# Fitting an Antibody to an Acidic, Aromatic Surface

How do you grip a surface that mixes carboxylates with aromatic rings? The rings invite burial, but stripping water from the neighboring charges is costly unless each finds a partner. That was the problem posed by our target, a DUF6984 family protein from Campylobacter. Every structure and outcome here was predicted computationally, and none was checked by experiment.

The target sequence: MRKIRPITTDELRLLNQILKNVYQLRKDRFFYVYEVVTLNDGGMGSFCFYYNNGVDPGKLEDKVYAIGEIEFFDIDNVGCLATLYAYNDNRVAELDIWKYDFSQLKQIPKYF

The starting antibody Fv: VH: EVQLVESGGGLVQPGKSLKLSCEASGFDIDENYMHWVRQAPGRGLESVAYIRYSGSPIKYADAVKGRFTVSRDNAKNLLFLQMNILKSEDTAMYYCAREGKGLDYWGQGTMVTVSS VL: DIQMTQSPSSLPASLGDRVTINCQASQDSLSPVNWYQQKPGKAPKLLIYYNSKLLDGVPSRFSGSGSGRDSSFTISSLESEDIGSYYCQQFTRRLFTFGPGTKLEIK

The two are predicted to dock like this:
Amino acid sequence: MRKIRPITTDELRLLNQILKNVYQLRKDRFFYVYEVVTLNDGGMGSFCFYYNNGVDPGKLEDKVYAIGEIEFFDIDNVGCLATLYAYNDNRVAELDIWKYDFSQLKQIPKYF
Amino acid sequence: EVQLVESGGGLVQPGKSLKLSCEASGFDIDENYMHWVRQAPGRGLESVAYIRYSGSPIKYADAVKGRFTVSRDNAKNLLFLQMNILKSEDTAMYYCAREGKGLDYWGQGTMVTVSS
Amino acid sequence: DIQMTQSPSSLPASLGDRVTINCQASQDSLSPVNWYQQKPGKAPKLLIYYNSKLLDGVPSRFSGSGSGRDSSFTISSLESEDIGSYYCQQFTRRLFTFGPGTKLEIK
């Protein structure tokens, strides 16, 4: 199993910004936890949520669907797309970050 | 050395099924998005599907939605494409590819011919 | 969905020529354009990513640029091993879309 860790303040800010946009469009409620596992995406910053089931969430094959996204610029001016995925039961599953040149993410923005 | 080797292609009648495999070596497929790309004879490249490193499929091309299923076995470093209800327009060379800086590694392809 | 066009569809050229292939997306996108080479009978090979960045080991005679919906790929001096088909690729929200290809031939 990959290392379970607390979600960072920066990651939580990004998550909440995406969820703010989601709740402007949907009445569904989505649930999340504060323990995460970093995905090995070359340092672009993606992570999965760990629901204390003893299974690495990056290894799960459960179906997920995109619920919201946000574009932002890294401090090196390269564009990024963050996409939030959930399971069918509305538990948040993953926050995927794609940096458009595939380089490491340097900083999640302080302001959106 | 990164390598991808596709297998499982062949001649098949319309309406039948076929399962393609892609064996990866030199990297772990659970660390990358993986893609299936096809090329009809004499035609250009067409994206078919990709799968996230978490194992759940994210995207299929509209032409194959509901008929094709991508999956992976991370322990064996294998990527699969289950093709159901095959049509003549599915005739193509099928490549698996790794997503890094773009699709930076490709297999040599496996040919699928769907013909009466 | 993004659609891509390429021009020309076929390009006869002489050794040593400067060769330019153009690609246009149906919509503006922040997503970059990648360029692939496919030699006859071979799998595609990534040459350029993020509009203009050369993959390691790609000769410097290859270059790319992009602005808005328009992208171009240039070979500064054509060599015999450059014969093949060239594909642009763009994606929005991780939807990969290839251009129709350009067949580069020696005249």

I'll mark the binder's heavy and light chains with H: and L:, and leave target residues unprefixed. Numbering runs sequentially along each chain, without an antibody scheme.

In this first working design, the light chain lay against F73, W98, Y100 and F102, and formed salt bridges to E69, D96 and D101. The heavy chain added salt bridges to K59 and E94, and hydrogen bonds to N40, S46 and D96.

## The aromatic patch and its charged border

In trial 1, with H:K101L+L:R94W, predicted binding weakened sharply. L:R94, in CDR-L3, had paired with D96 while resting on W98, whereas H:K101 had only grazed F102. The variant could not be placed with confidence. Tryptophan cannot form that salt bridge, a plausible cost, though either mutation could have been responsible.

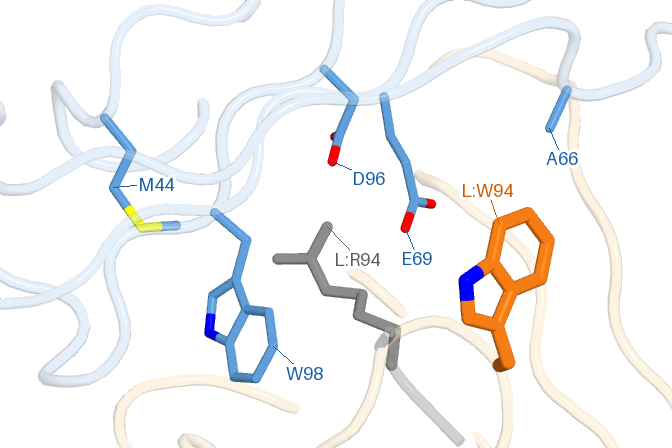
L:R94W is overlaid on the earlier pose near E69, D96 and W98, with the old side chain gray, the new one orange and target residues blue. Each close-up shows one of several predicted models, with close polar atoms joined by dashes; the description keeps to bonds found in a majority of the models.

Trial 2, L:L30F+L:R94I, likely disfavored complex formation, and by a wide predicted margin. No reliable pose emerged. Isoleucine again removed the charge facing D96, while phenylalanine may have been too bulky where L:L30, in CDR-L1, had nestled against F73 and Y100.

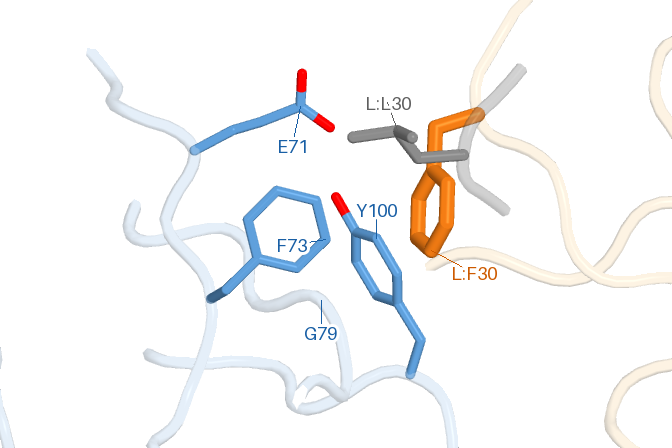
L:L30F is overlaid on the earlier pose beside E71, F73 and Y100.

The binder with H:R52G+H:E99G, trial 3, was a weaker predicted hit than the working design. In CDR-H2, glycine gave up the H:R52 salt bridge to E94; in CDR-H3, it barely reached F102, where H:E99 had packed. The H:D30 bridge to K59 and the H:Y53 hydrogen bond to D96 also vanished, suggesting a wider loosening of the heavy chain's hold.

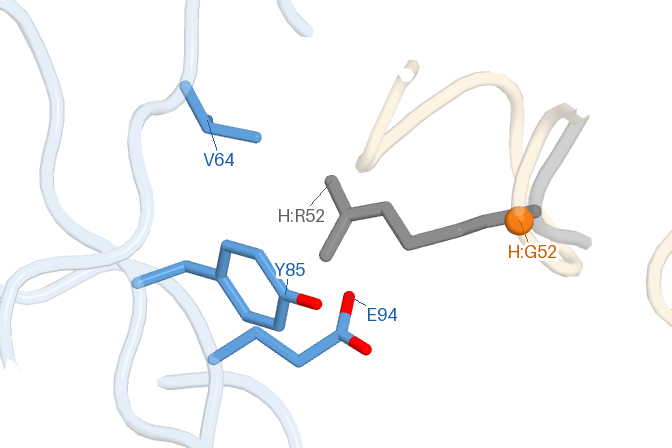
H:R52G is shown with V64, Y85 and E94.

With L:Y50K+L:F91Y, trial 4, modelled binding fell steeply, leaving no trustworthy pose. L:Y50, in CDR-L2, had covered V78, Y100 and D101, and L:F91 had leaned on W98 and F102. Lysine offers a charge for D101 but no flat ring, and the hydroxyl added at L:91 may have been awkward to bury.

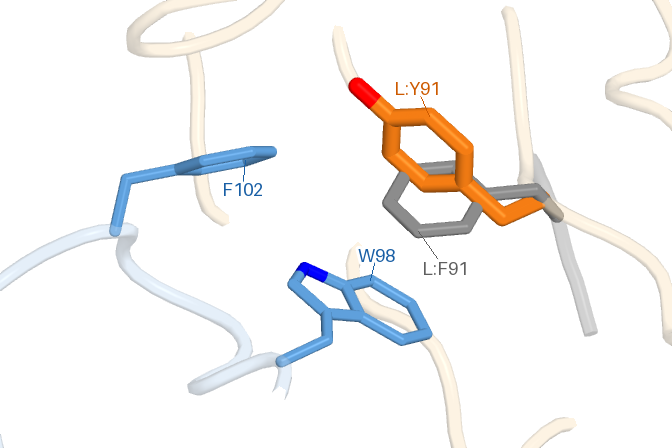
L:F91Y is superimposed on the earlier pose next to W98 and F102.

Trial 5, H:G100V+H:K101L, was predicted to strongly disfavor complex formation. Both CDR-H3 residues had merely brushed F102, and the variant's placement was uncertain, so contacts don't explain this one. Perhaps the loop needed a backbone shape that glycine allows and valine resists.

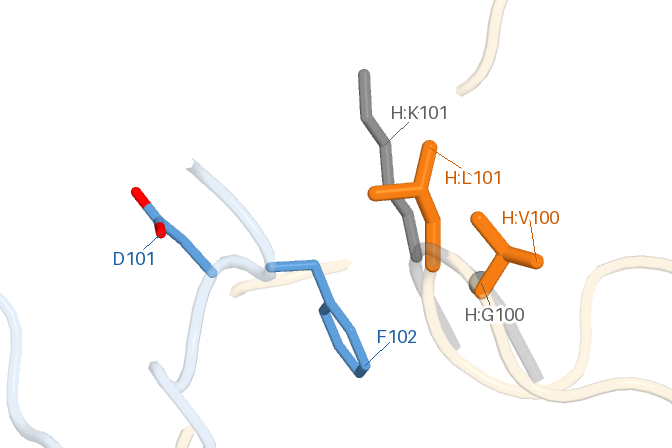
H:G100V+H:K101L is shown beside D101 and F102.

In trial 6, the binder with H:R52F+L:L30M was a far weaker predicted hit, with no dependable pose. Phenylalanine could not replace arginine as a partner for E94. Methionine kept L:30 hydrophobic, but its flexible chain may have fitted F73 and Y100 less well than leucine.

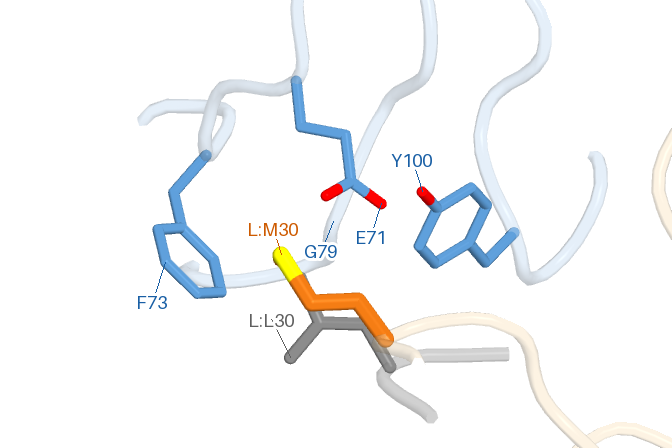
L:L30M appears with E71, F73, G79 and Y100.

With L:Y50W+L:F91W, trial 7, expected binding dropped sharply, and the binding geometry was left in doubt. Notice that both positions stayed aromatic. One reading is that the larger rings did not fit, either against V78 and Y100 or against W98 and F102.

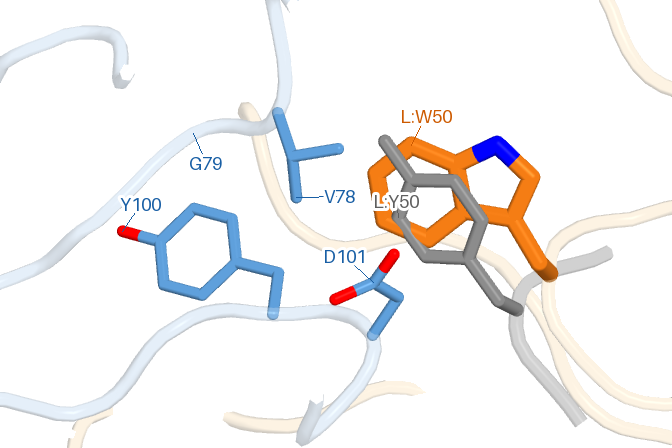
L:Y50W is drawn with V78, G79, Y100 and D101.

## The loop around E61 and the strand carrying E69

Trial 8, H:E31D+H:S56R, likely disfavored complex formation, according to the prediction. The shorter acid in CDR-H1 kept its hydrogen bond and packing with N40. Where H:S56 had touched K63, arginine hydrogen-bonded to the backbone of L60 and D62 and lay against both, along with E61 and V64. Those richer contacts don't explain the decline; ordering and desolvating a long arginine may have cost more than it returned.

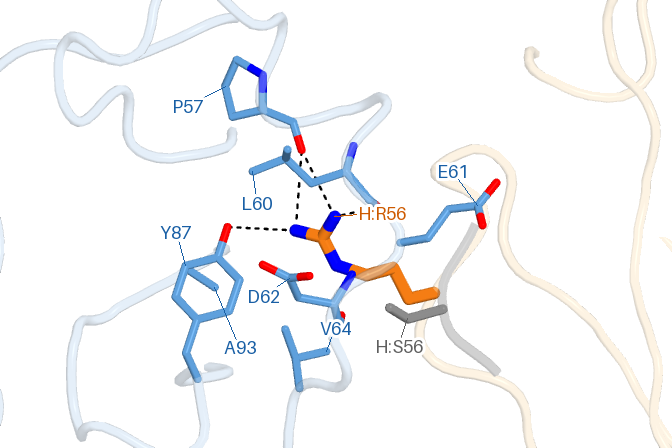
H:S56R is shown with L60, E61, D62 and V64.

The binder with L:Y50N+L:R93A, trial 9, was a much weaker computed hit and could not be positioned reliably. L:R93, in CDR-L3, had paired with E69 and rested on L81. Alanine lacks both its charge and its reach, and asparagine probably covered less of V78 and Y100 than tyrosine had.

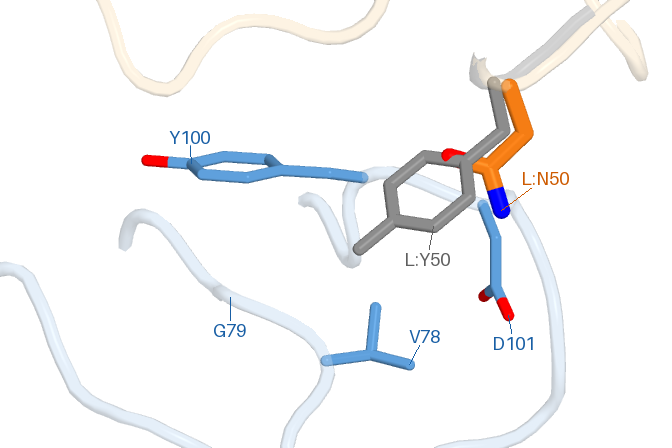
L:Y50N is laid over the earlier pose near V78, Y100 and D101.

With H:S54I+L:R93K, trial 10, predicted binding weakened greatly, and no convincing pose remained. H:S54, in CDR-H2, had skimmed G58, L60, E61 and E94, and branched isoleucine may have crowded that spot. Lysine preserved the charge facing E69, but not arginine's flat, hydrogen-bonding guanidinium group.

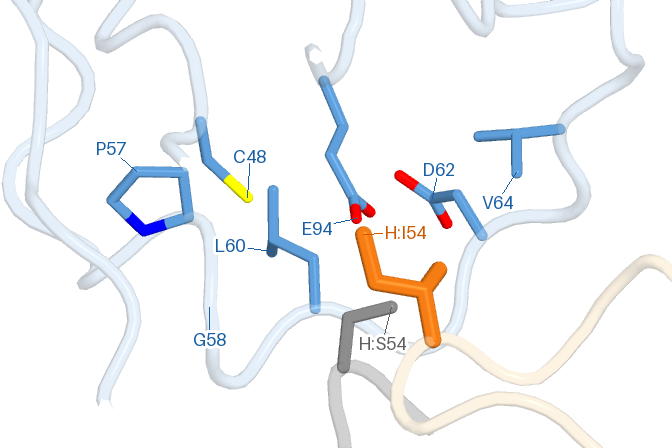
H:S54I appears among P57, G58, L60 and E94.

Trial 11, H:S54N+L:R93T, was predicted to disfavor complex formation. Asparagine stayed as loosely engaged as serine, while threonine lost E69 and L81 and only grazed W98. L:L30 picked up F72, but the H:D30 bridge to K59, the H:E31 packing on N40 and the H:Y53 hydrogen bond to D96 disappeared. The losses apparently outweighed the gain.

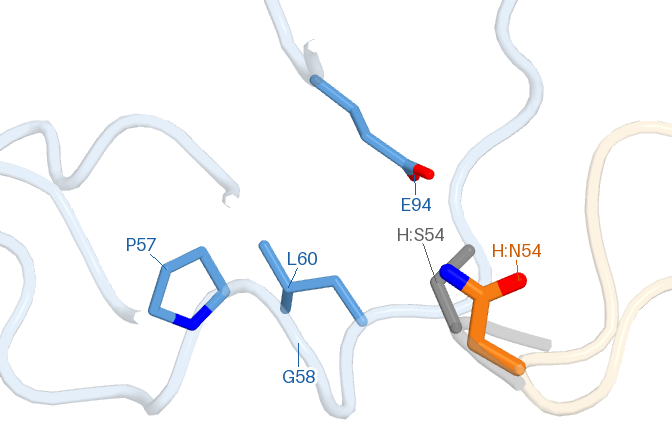
H:S54N is shown with P57, G58, L60 and E94.

## Around Y100 and D101

In trial 12, the binder with L:L30Y+L:P32R was a weaker predicted hit than the working design. Arginine gained a salt bridge to E71 and kept proline's contact with Y100, though not with W98. Tyrosine made no lasting contact where leucine had met F73 and Y100. Meanwhile L:K53 went from a salt bridge with D101 to simple packing, so one ion pair had been traded for another.

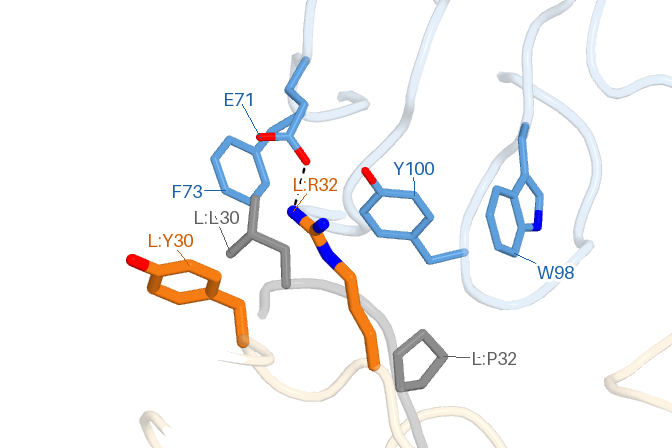
L:L30Y+L:P32R is drawn with E71, F73, W98 and Y100.

With H:E99M+L:Y50K, trial 13, computed binding fell a long way, and the pose became uncertain. Methionine might seem a natural neighbor for F102, where H:E99 had packed, but its effect could not be separated from that of losing the ring over V78, Y100 and D101.

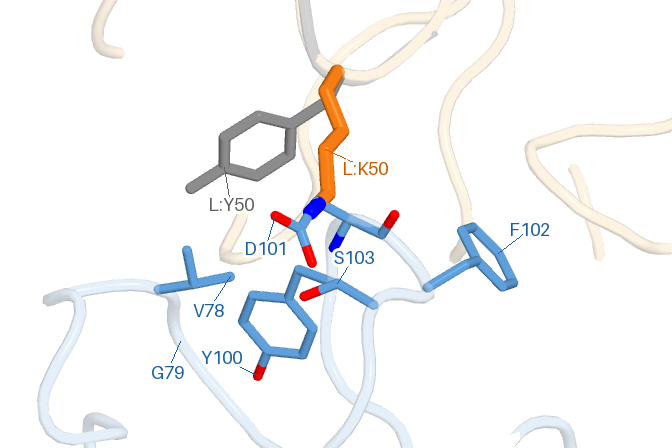
L:Y50K is superimposed on the earlier pose beside V78, Y100, D101 and F102.

Trial 14, L:Y50A+L:F91V, likely disfavored the modelled complex. Alanine kept D101 but lost V78 and Y100; valine kept W98 but lost F102. This smaller pair cost less than the two tryptophans had, suggesting that gaps were easier to tolerate here than extra bulk. The starting sequence remained the working design.

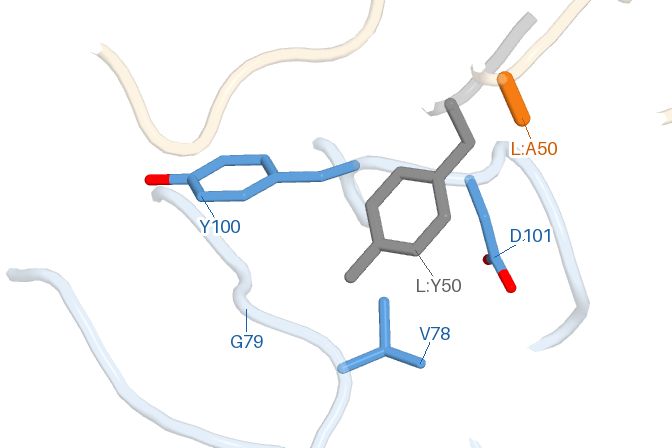
L:Y50A appears with V78, G79, Y100 and D101.

## The heavy-chain loops facing K59, E94 and F102

The binder with H:S54P+H:K101P, trial 15, was a stronger predicted hit than the working design. Two glancing contacts became real packing: H:P54 against L39, G58 and E94, and H:P101 against F102. Elsewhere, H:R52 gained a salt bridge to D96, H:E99 a hydrogen bond to W98, and L:F91 contact with Y100, although H:Y53 lost its hydrogen bond to D96.

Why proline, when variants carrying isoleucine, asparagine or leucine at these sites had fared poorly? Its compact ring restricts the backbone, so it may have held the loops in a suitable shape while adding little bulk. Neither proline was tested alone, and both were carried into the working design.

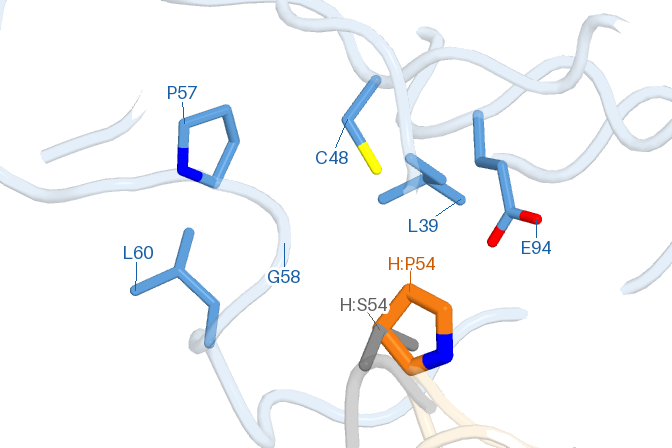
H:S54P is shown with L39, G58, L60 and E94.

With H:D30E+H:Y53R, trial 16, predicted binding improved. In the proline-bearing design, H:D30 had scarcely reached K59, and H:Y53 had no stable contact. Glutamate, one methylene longer, packed against K59 and formed a salt bridge with it, while arginine paired with E94. H:Y33 also gained a hydrogen bond to Y85, and L:R93 gained packing and a salt bridge with E71, though H:E99 lost its bond to W98. Better charge pairing plausibly explained the improvement, and both mutations were kept.

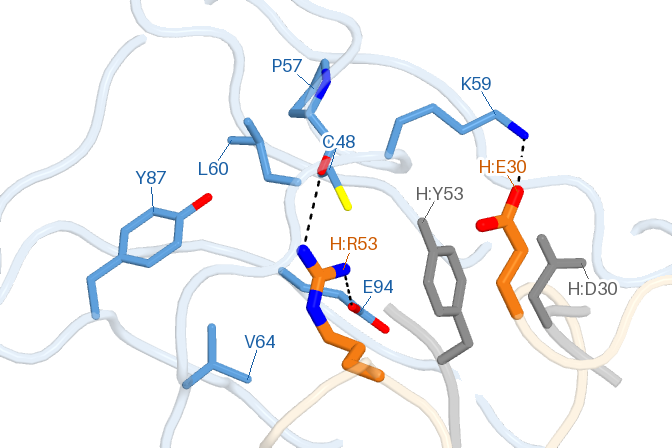
H:D30E+H:Y53R is drawn with K59, L60, Y87 and E94.

## What this surface asks of a binder

The best design overall carried H:D30E+H:Y53R+H:S54P+H:K101P. It was predicted to bind far better than the start, with moderate confidence in its modelled interface.

Its sequence: VH: EVQLVESGGGLVQPGKSLKLSCEASGFDIEENYMHWVRQAPGRGLESVAYIRRPGSPIKYADAVKGRFTVSRDNAKNLLFLQMNILKSEDTAMYYCAREGPGLDYWGQGTMVTVSS VL: DIQMTQSPSSLPASLGDRVTINCQASQDSLSPVNWYQQKPGKAPKLLIYYNSKLLDGVPSRFSGSGSGRDSSFTISSLESEDIGSYYCQQFTRRLFTFGPGTKLEIK

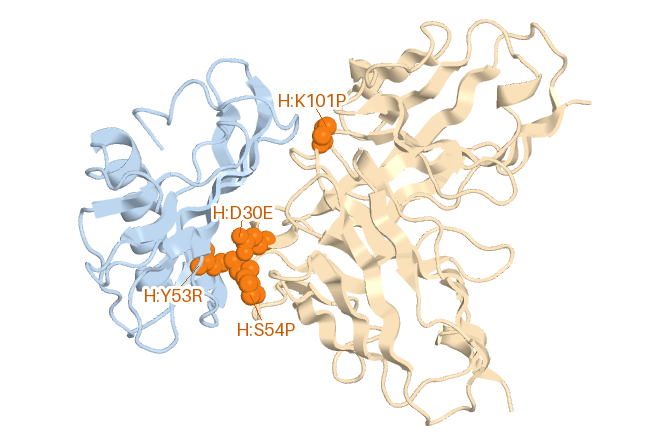
The whole final complex is shown with the target pale blue, the binder pale orange and the side chains of H:D30E+H:Y53R+H:S54P+H:K101P as orange spheres.

So what should you take away? Because mutations came in pairs, lessons about single positions remain inferences. For the target's acids, the predictions favored positive partners: H:R52 and H:R53 at E94, L:R93 at E69 and E71, L:R94 at D96, and L:K53 at D101. For its basic residues, they favored glutamates, with H:E30 reaching K59 and H:E31 meeting R2 as well as N40.

Over the aromatic patch, they favored the original hydrophobic shapes: L:L30 against F73, L:P32 against Y100, L:Y50 across V78 and Y100, and L:F91 against W98 and Y100. At H:54 and H:101, they favored compact, rigid prolines.

The predictions argued against replacing the salt-bridging arginines, resizing the light chain's contact rings, or putting branched aliphatic side chains at H:54, H:100 and H:101. Extra contacts alone were not enough. The favored binder kept its fit over the rings and placed complementary charges around them.